# Reading a nanobody interface on a YCII-related protein

The surface this nanobody covers is mostly the side of a helix, where small, nonpolar side chains lie among charged ones, together with a tyrosine on a nearby strand. It belongs to a YCII-related domain-containing protein from Cyanophyceae.

Target sequence: MAWFVKLEEGIVTKARFDAVVPEHLAWLAQLERQGHRPVSGYWADRRGCNGDGAGGMLLFWADSWEEADALVRQDPLIRHGCVRWTLHAWTTVFGSPGAH

Starting nanobody: QVQLVESGGGLVQPGGSLRLSCAASGFAFSKYVMSWVRQAPGEGFEWVSSISDDRTTFDGDSAKGRFTTSRDDAKNTLYLQMSNLQPEDTGVYYCATARLPPDHPLTVSWGQGTQVTVSS

Folding the sequences together gives this model.
């Protein structure tokens, strides 16, 4: 079991991206119910975004890289081609995610 | 307060048609992308279709060729015309919108949904 990080950058128009956001947030709520402890956000300074869509980060808990990969490929933003993304296993050095 | 209220669901035979409506209030409806999202029993949410403020539509795979999304900004109402309905289309249909920067801090609003049942 480990923390995983998905980094993403929007690659579509704002309207196309915004259309998918409700389904994306519903998917995050499902991850939370399944115990994956998601922490999601977007860059407040809009860095990492070449289009109108937001760039951001999802941090979540999963049993393996294979499970983490399968989960993020269910993300509506990925399924509908709204972002480019990378996935990383993340080793905590200091602090705890969502501890505030 | 933002309110989204769906209506027009019901029981229909396979091959039939329904028109769903979503009455919106509490925000500048004409400025935002409006979406239809559905949930079948025991399943996750599925994006159906959306329409932008300039009336450009974006359709999910389930909607292509069968469903038409429209909006009436004067009445603050979103519509979904569904045709050739099949049992796989059974579920609760939600009206939803995401308001995002720069126009609004991230806020997603959902209606309570309307049931569509396609059965012989």
């Amino acid at each position: 079991m480990a923390w995983f990080v998905k980094l993403e950058e929007g690659i579509v128009t704002k309207a196309r991206f915004d259309a998918v956001v409700p389904e994306h947030l519903a998917w995050l709520a499902q991850l939370e119910r399944q115990g994956h402890r998601p922490v999601s956000g977007y860059w407040a300074d809009r860095r990492g975004c070449n289009g109108d869509g937001a760039g951001g980060m999802l941090l979540f808990w999963a049993d393996s890289w294979e499970e983490a990969d399968a989960l993020v490929r269910q993300d509506p933003l990925i399924r509908h081609g709204c972002v480019r993304w990378t996935l990383h296993a993340w080793t905590t050095v200091f602090g705890s995610p969502g501890a505030h | 307060q933002v309110q989204l209220v769906e209506s027009g669901g019901g029981l229909v035979q396979p091959g039939g048609s329904l028109r769903l409506s979503c009455a919106a209030s509490g925000f500048a409806f004409s400025k935002y992308v409006m979406s239809w999202v559905r949930q079948a029993p025991g399943e996750g949410f599925e994006w159906v279709s959306s329409i932008s403020d300039d009336r450009t539509t974006f359709d999910g795979d389930s909607a292509k060729g069968r469903f038409t999304t429209s909006r009436d900004d004067a009445k603050n109402t979103l519509y979904l015309q569904m045709s050739n309905l099949q049992p796989e289309d059974t579920g609760v249909y939600y009206c939803a919108t995401a308001r995002l920067p720069p126009d609004h801090p991230l806020t997603v609003s959902w209606g309570q949904g309307t049931q569509v049942t396609v059965s012989s």

All structures here are models, and every effect on binding comes from calculation, with no experiment behind it. Residues are numbered sequentially along each chain, without antibody numbering.

At the start, the binder's CDR1 and CDR2 loops gather around target A15 and A19, CDR3 runs past target V21 and P22 to Y42, and the framework meets target E23, A26 and H80. Each variant carries mutations in the binder and is compared with the incumbent, the best design so far.

## 1. S35Y, S52Y and F58Q

Binder S35 hydrogen-bonds to the backbone of target A19, S52 grazes target A15, and F58 rests on target A15 and R16. What happens when both serines become tyrosine and F58 becomes glutamine?

The variant is a far poorer predicted binder, with no reliable pose. The tyrosines may crowd the helix, or the F58 ring may be missed; the effects cannot be separated.

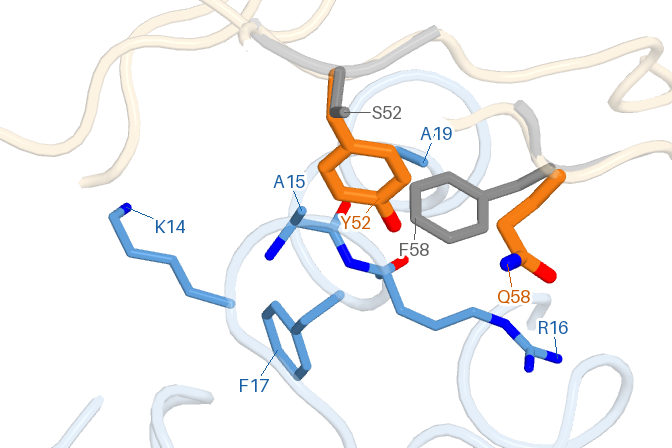
F58Q and S52Y overlaid on the earlier pose near target A15, R16 and A19, with old side chains gray, new ones orange and target residues blue. In every panel, a dashed line is a polar contact in that particular model; the text follows the consensus of the predictions, so the two can differ.

## 2. S35L, S50G and P101Y

Binder S35 and S50 both meet target A19, while P101 lies on target Y42 and makes a backbone hydrogen bond to K14. How do leucine, glycine and tyrosine fare in their places?

Together they are predicted to be highly damaging, and the model finds no convincing placement. Leucine has no hydroxyl to offer, glycine removes a packing surface, and losing proline may loosen CDR3.

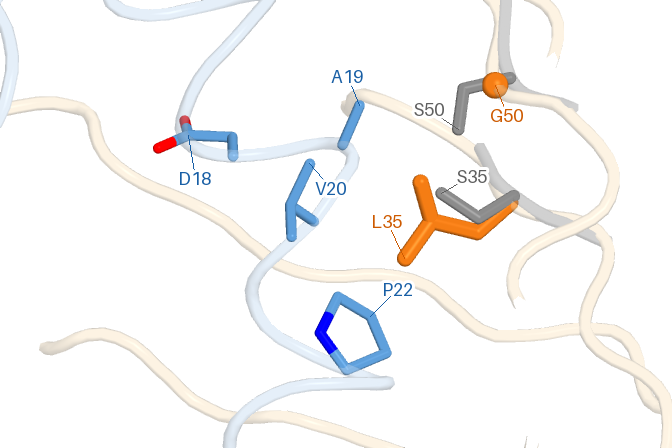
S35L and S50G overlaid on the earlier pose beside target D18, A19 and V20.

## 3. F58Y and L100I

Binder F58 covers target A15 and R16, and L100 in CDR3 touches target D18 and V21. What follows from adding a hydroxyl to one and moving the branch point of the other?

Predicted binding is much poorer, and the pose becomes uncertain. Both mutations look conservative, and no contacts are available to show which matters.

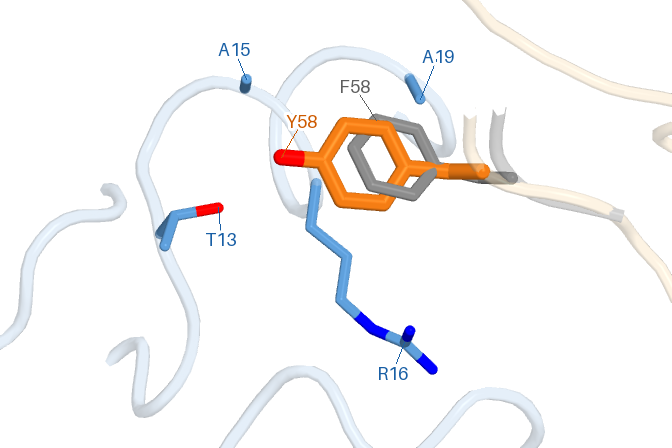
F58Y near target A15, R16 and A19.

## 4. V33T and A98K

Binder V33 sits against target A15, D18 and A19, and A98 against target V21 and P22. How do these spots respond to threonine and lysine?

This is a much poorer predicted binder, without a dependable pose. Both mutations bring polar groups to largely nonpolar contacts, and lysine may also be too long for the space.

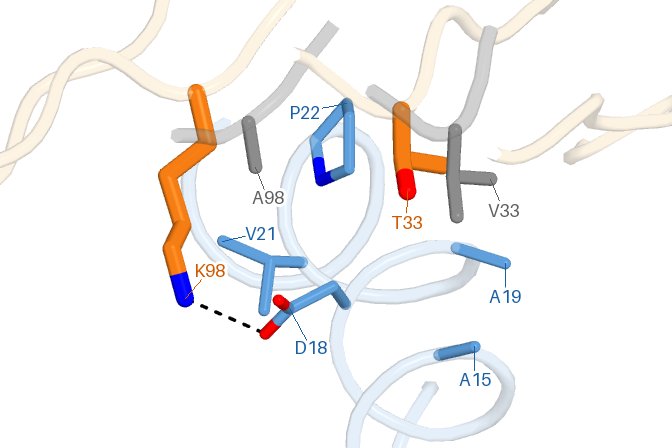
A98K and V33T near target A15, A19, V21 and P22.

## 5. T97L, R99D and D103G

In CDR3, T97 only brushes target P22, and neither R99 nor D103 has a lasting contact. What does rewriting all three do?

The combination is predicted to be advantageous and becomes the incumbent. Binder D99 forms a salt bridge with target K14, despite the like charge of target D18 nearby. G103 makes a backbone-to-backbone hydrogen bond with target A44, while L97 still only brushes P22.

Their neighbours adjust too. Binder H104 gains a backbone hydrogen bond to target Y42, L100 leaves target D18 and picks up Y42, and V108 loses target P22. Charge pairing and glycine's backbone freedom plausibly help seat the loop, though no single mutation can be credited.

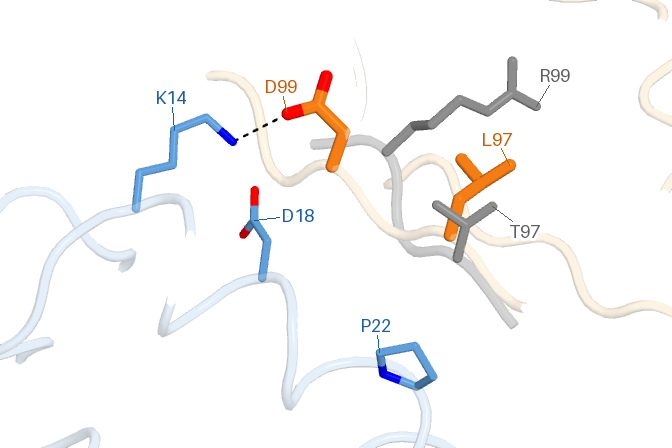
R99D and T97L with target K14, D18 and P22.

## 6. K31L, L97T and L100I

Binder K31 in CDR1 makes no steady contact, L97 skims target P22, and L100 now nestles among target F17, V21, Y42 and A54. What comes of leucine at 31, threonine back at 97 and isoleucine at 100?

The set is predicted to be severely damaging, leaving no trustworthy pose. Only position 100 has substantial contacts to lose, but that does not make it the cause.

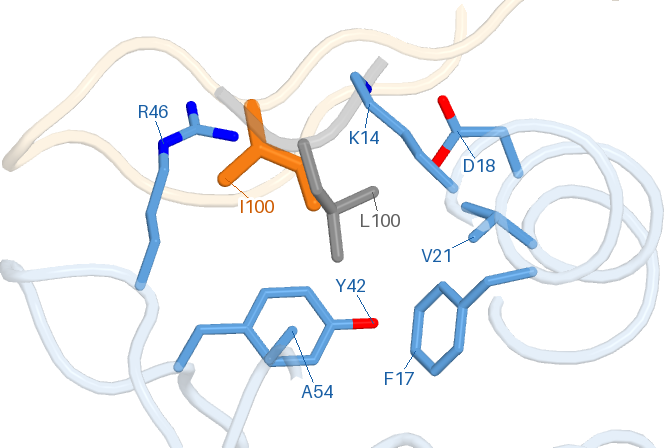
L100I among target F17, V21, Y42 and A54.

## 7. S50T and P101A

Binder S50 lies against target A19, and P101 now makes a backbone hydrogen bond to target Y42. What is the effect of an extra methyl group at 50 and alanine at 101?

The result is a far poorer predicted binder that the model cannot place with confidence. Threonine may fit badly against the helix, or CDR3 may need the rigidity of proline.

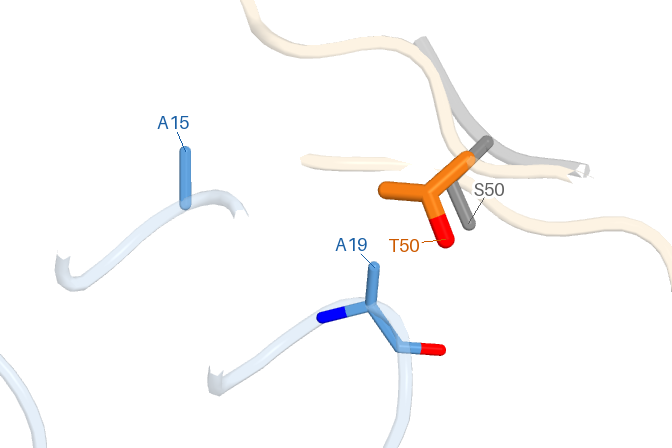
S50T overlaid on the earlier pose beside target A15 and A19.

## 8. F58V, A96I and A98V

Binder F58 lies over target A15 and R16, A96 meets target P22, and A98 meets both V21 and P22. How does the interface take branched aliphatic side chains at all three?

They are predicted to be very damaging, and the binder shifts. V58 now contacts target A19 and H80, I96 has no steady partner, and V98 only grazes V21 and P22. Binder S35 loses its hydrogen bond to target A19, and F45 leaves target A26. The alanines probably allow a close approach that larger groups prevent, though losing the F58 ring may contribute.

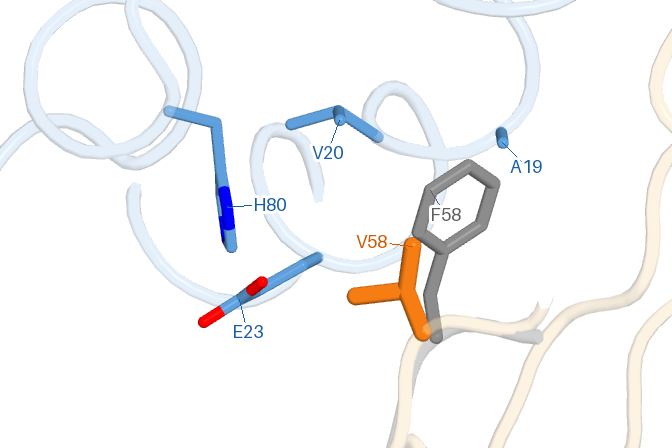
F58V near target A19, V20, E23 and H80, with the earlier binder overlaid on the variant's pose.

## 9. S35N and F58I

Binder S35 bonds to the backbone of target A19, and F58 packs against target A15 and R16. What if they keep their polar and nonpolar characters as asparagine and isoleucine?

The variant is a much poorer predicted binder, and its placement is unresolved. Shape may matter as much as polarity here: asparagine is longer than serine, and isoleucine lacks a flat face.

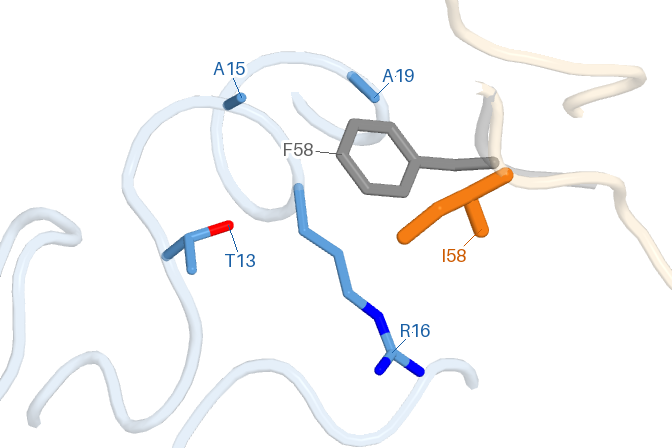
F58I overlaid on the earlier pose near target A15, R16 and A19.

## 10. S50L and L97M

Binder S50 touches target A19, and L97 is at the edge of target P22. What do leucine at 50 and a flexible methionine at 97 bring?

The pair is predicted to be strongly damaging, with no settled pose. Leucine may overfill the space beside A19, although a contribution from methionine cannot be excluded.

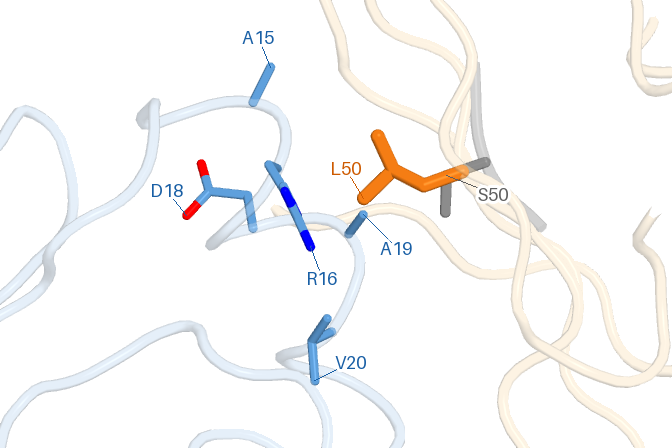
S50L overlaid on the earlier pose near target A15, A19 and V20.

## 11. S50E and S52R

In CDR2, S50 contacts target A19 and S52 lightly touches target A15. How do glutamate and arginine perform there, with target R16 and D18 close by?

They give a far poorer predicted binder and no credible pose. The serines face alanines, so long charged replacements may shed water without reaching a compensating charge.

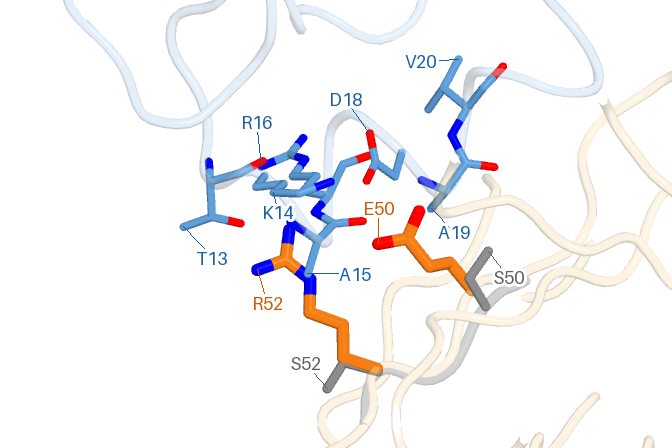
S50E and S52R overlaid on the earlier pose near target A15, R16, D18 and A19.

## 12. F58S and V108F

Binder F58 leans on target A15 and R16, and V108 on target L25. What happens if the first shrinks to serine while the second grows to phenylalanine?

The exchange is predicted to be highly damaging, and no firm pose emerges. Serine probably leaves a gap at one end of the helix, while the new ring may crowd the other.

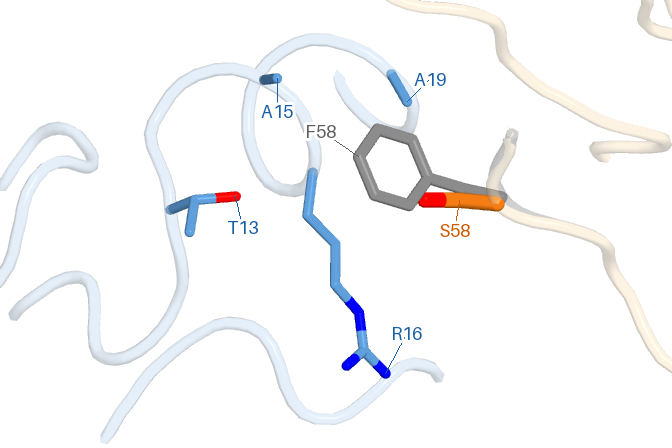
F58S overlaid on the earlier pose near target A15, R16 and A19.

## 13. L100I

Binder L100 reaches target F17, V21, Y42 and A54. What does isoleucine do on its own?

It makes a poorer predicted binder. I100 keeps only Y42, while binder L106 picks up target V21. Branching closer to the backbone seems to fit this hollow less well, at least with the rest of the loop as it stands.

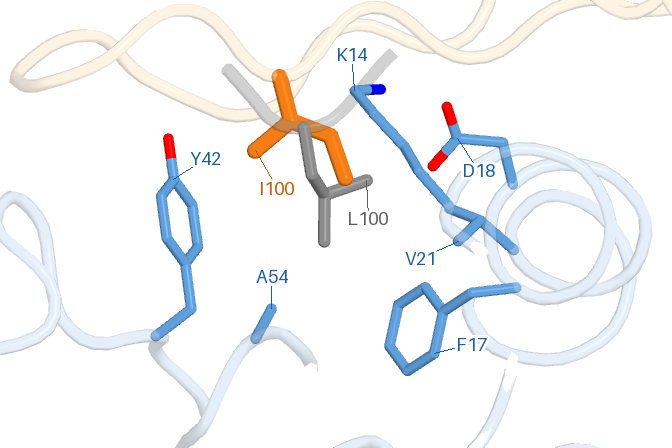
L100I with target F17, V21, Y42 and A54.

## 14. K31L

Binder K31 has no persistent contact with the target. What is the effect of changing only this residue to leucine?

The mutation is predicted to be severely damaging, and confidence in the pose is lost. Contacts do not explain this. It does suggest that K31L could have been enough to account for variant 6.

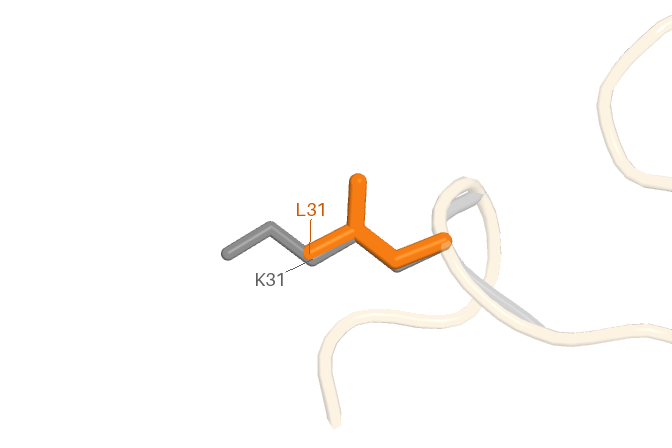
K31L overlaid on the earlier pose, with no target residue close enough to draw.

## 15. L100I and T107F

Binder L100 packs among target F17, V21, Y42 and A54, whereas T107 has no steady contact. How does isoleucine at 100 fare alongside phenylalanine at 107?

This variant is a better predicted binder, and both mutations pass into the new incumbent. I100 contacts target F17, V21 and Y42, while F107 has no regular partner on the target. Comparison with variant 13 shows that T107F makes the difference when I100 is present. It may act indirectly, by shaping CDR3 so that isoleucine sits better.

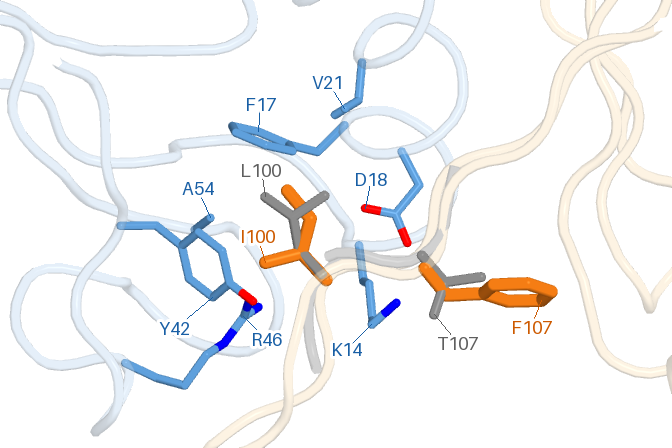
L100I and T107F, with target F17, V21, Y42 and A54 drawn.

## 16. F58Y and P105N

Binder F58 rests on target A15 and R16, and P105 just reaches target Y42. What do tyrosine and asparagine do in these positions?

They are predicted to be very damaging. Y58 keeps the same partners, N105 has no steady contact, and binder I100 gains a backbone hydrogen bond to target K14. However, framework W47 loses its packing on target A19 and V20. The added hydroxyl or the lost proline may disturb how the binder sits.

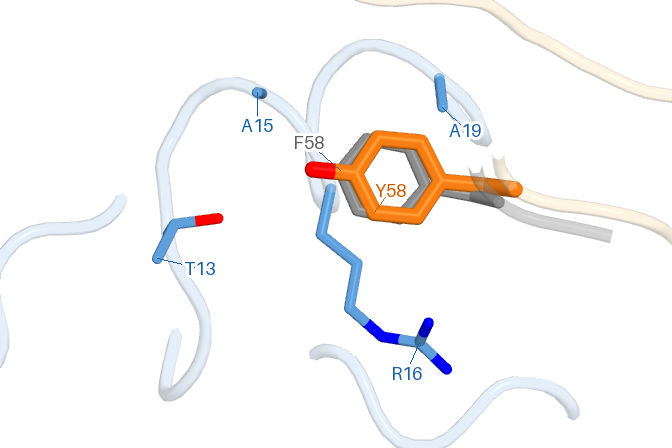
F58Y beside target A15, R16 and A19.

## 17. H104K

Binder H104 hydrogen-bonds through its backbone to target Y42. What changes when its side chain becomes lysine?

The mutation is predicted to be advantageous and joins the incumbent. K104 keeps the same bond, as a backbone interaction allows. No new contact at this position explains the gain.

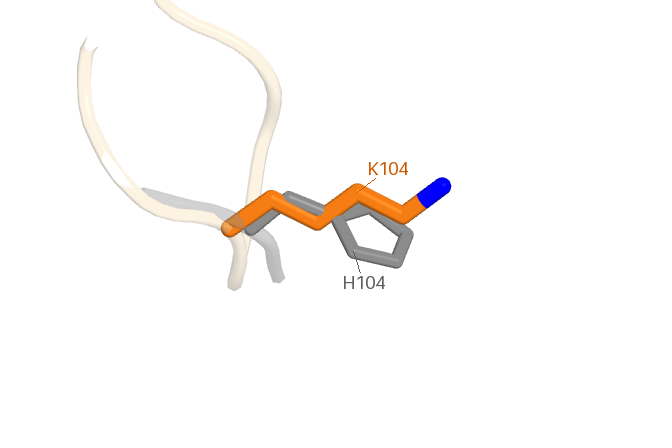
H104K, with no target residue close enough to draw.

## 18. K31L, Y32F and L97T

Binder K31 and Y32 make no steady contacts, and L97 skims target P22. How does the design respond to a more hydrophobic CDR1 and a return to threonine at 97?

It is a far poorer predicted binder, lacking a reliable pose. K31L was already very damaging alone in the predictions, so little can be inferred about the other mutations.

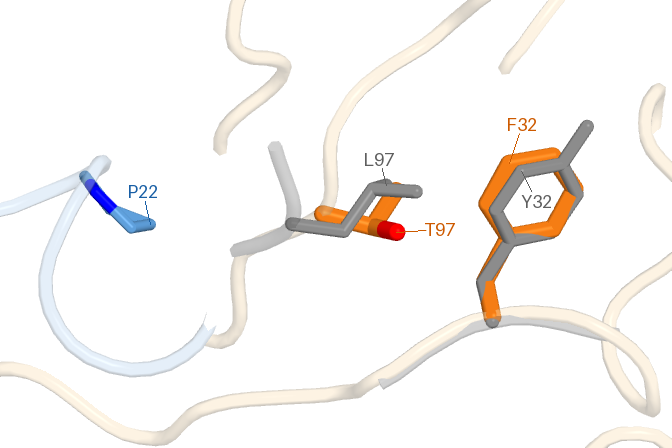
L97T and Y32F overlaid on the earlier pose, with target P22 drawn.

## What this target wants from a binder

The best design is variant 17, a far better predicted binder than the start, with a confidently modelled interface. It carries T97L, R99D, L100I, D103G, H104K and T107F, all in CDR3.

Final nanobody: QVQLVESGGGLVQPGGSLRLSCAASGFAFSKYVMSWVRQAPGEGFEWVSSISDDRTTFDGDSAKGRFTTSRDDAKNTLYLQMSNLQPEDTGVYYCALADIPPGKPLFVSWGQGTQVTVSS

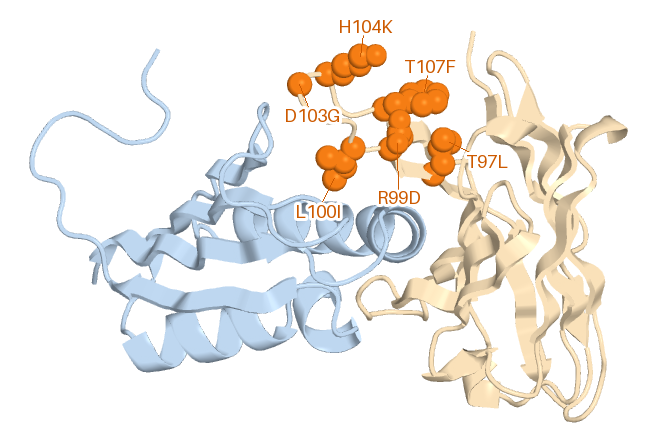
The whole final complex, with the target pale blue, the binder pale orange and side chains that differ from the start as orange spheres.

Against the target helix, the predictions favor small side chains: binder V33 and S50 at target A19, S35 bonding to that residue's backbone, and A96 and A98 at target P22. Aromatic residues flank them, with binder F58 on target A15 and R16, W47 across the helix and H80, F45 on A26, and W110 on P22. Binder L106 and V108 add aliphatic packing on target L25.

In CDR3, they favor an acid at 99 opposite target K14 and a branched nonpolar residue at 100 against target V21, Y42 and A54, with isoleucine preferred only alongside F107. Binder P102 rests on target R46, while G103 and K104 make backbone hydrogen bonds to target A44 and Y42.

The predictions argue against adding bulk or charge at the small helix-facing positions, and against replacing F58 or the prolines at 101 and 105, although all those mutations came in combinations. They also disfavor K31L, even though position 31 makes no steady contact with the target.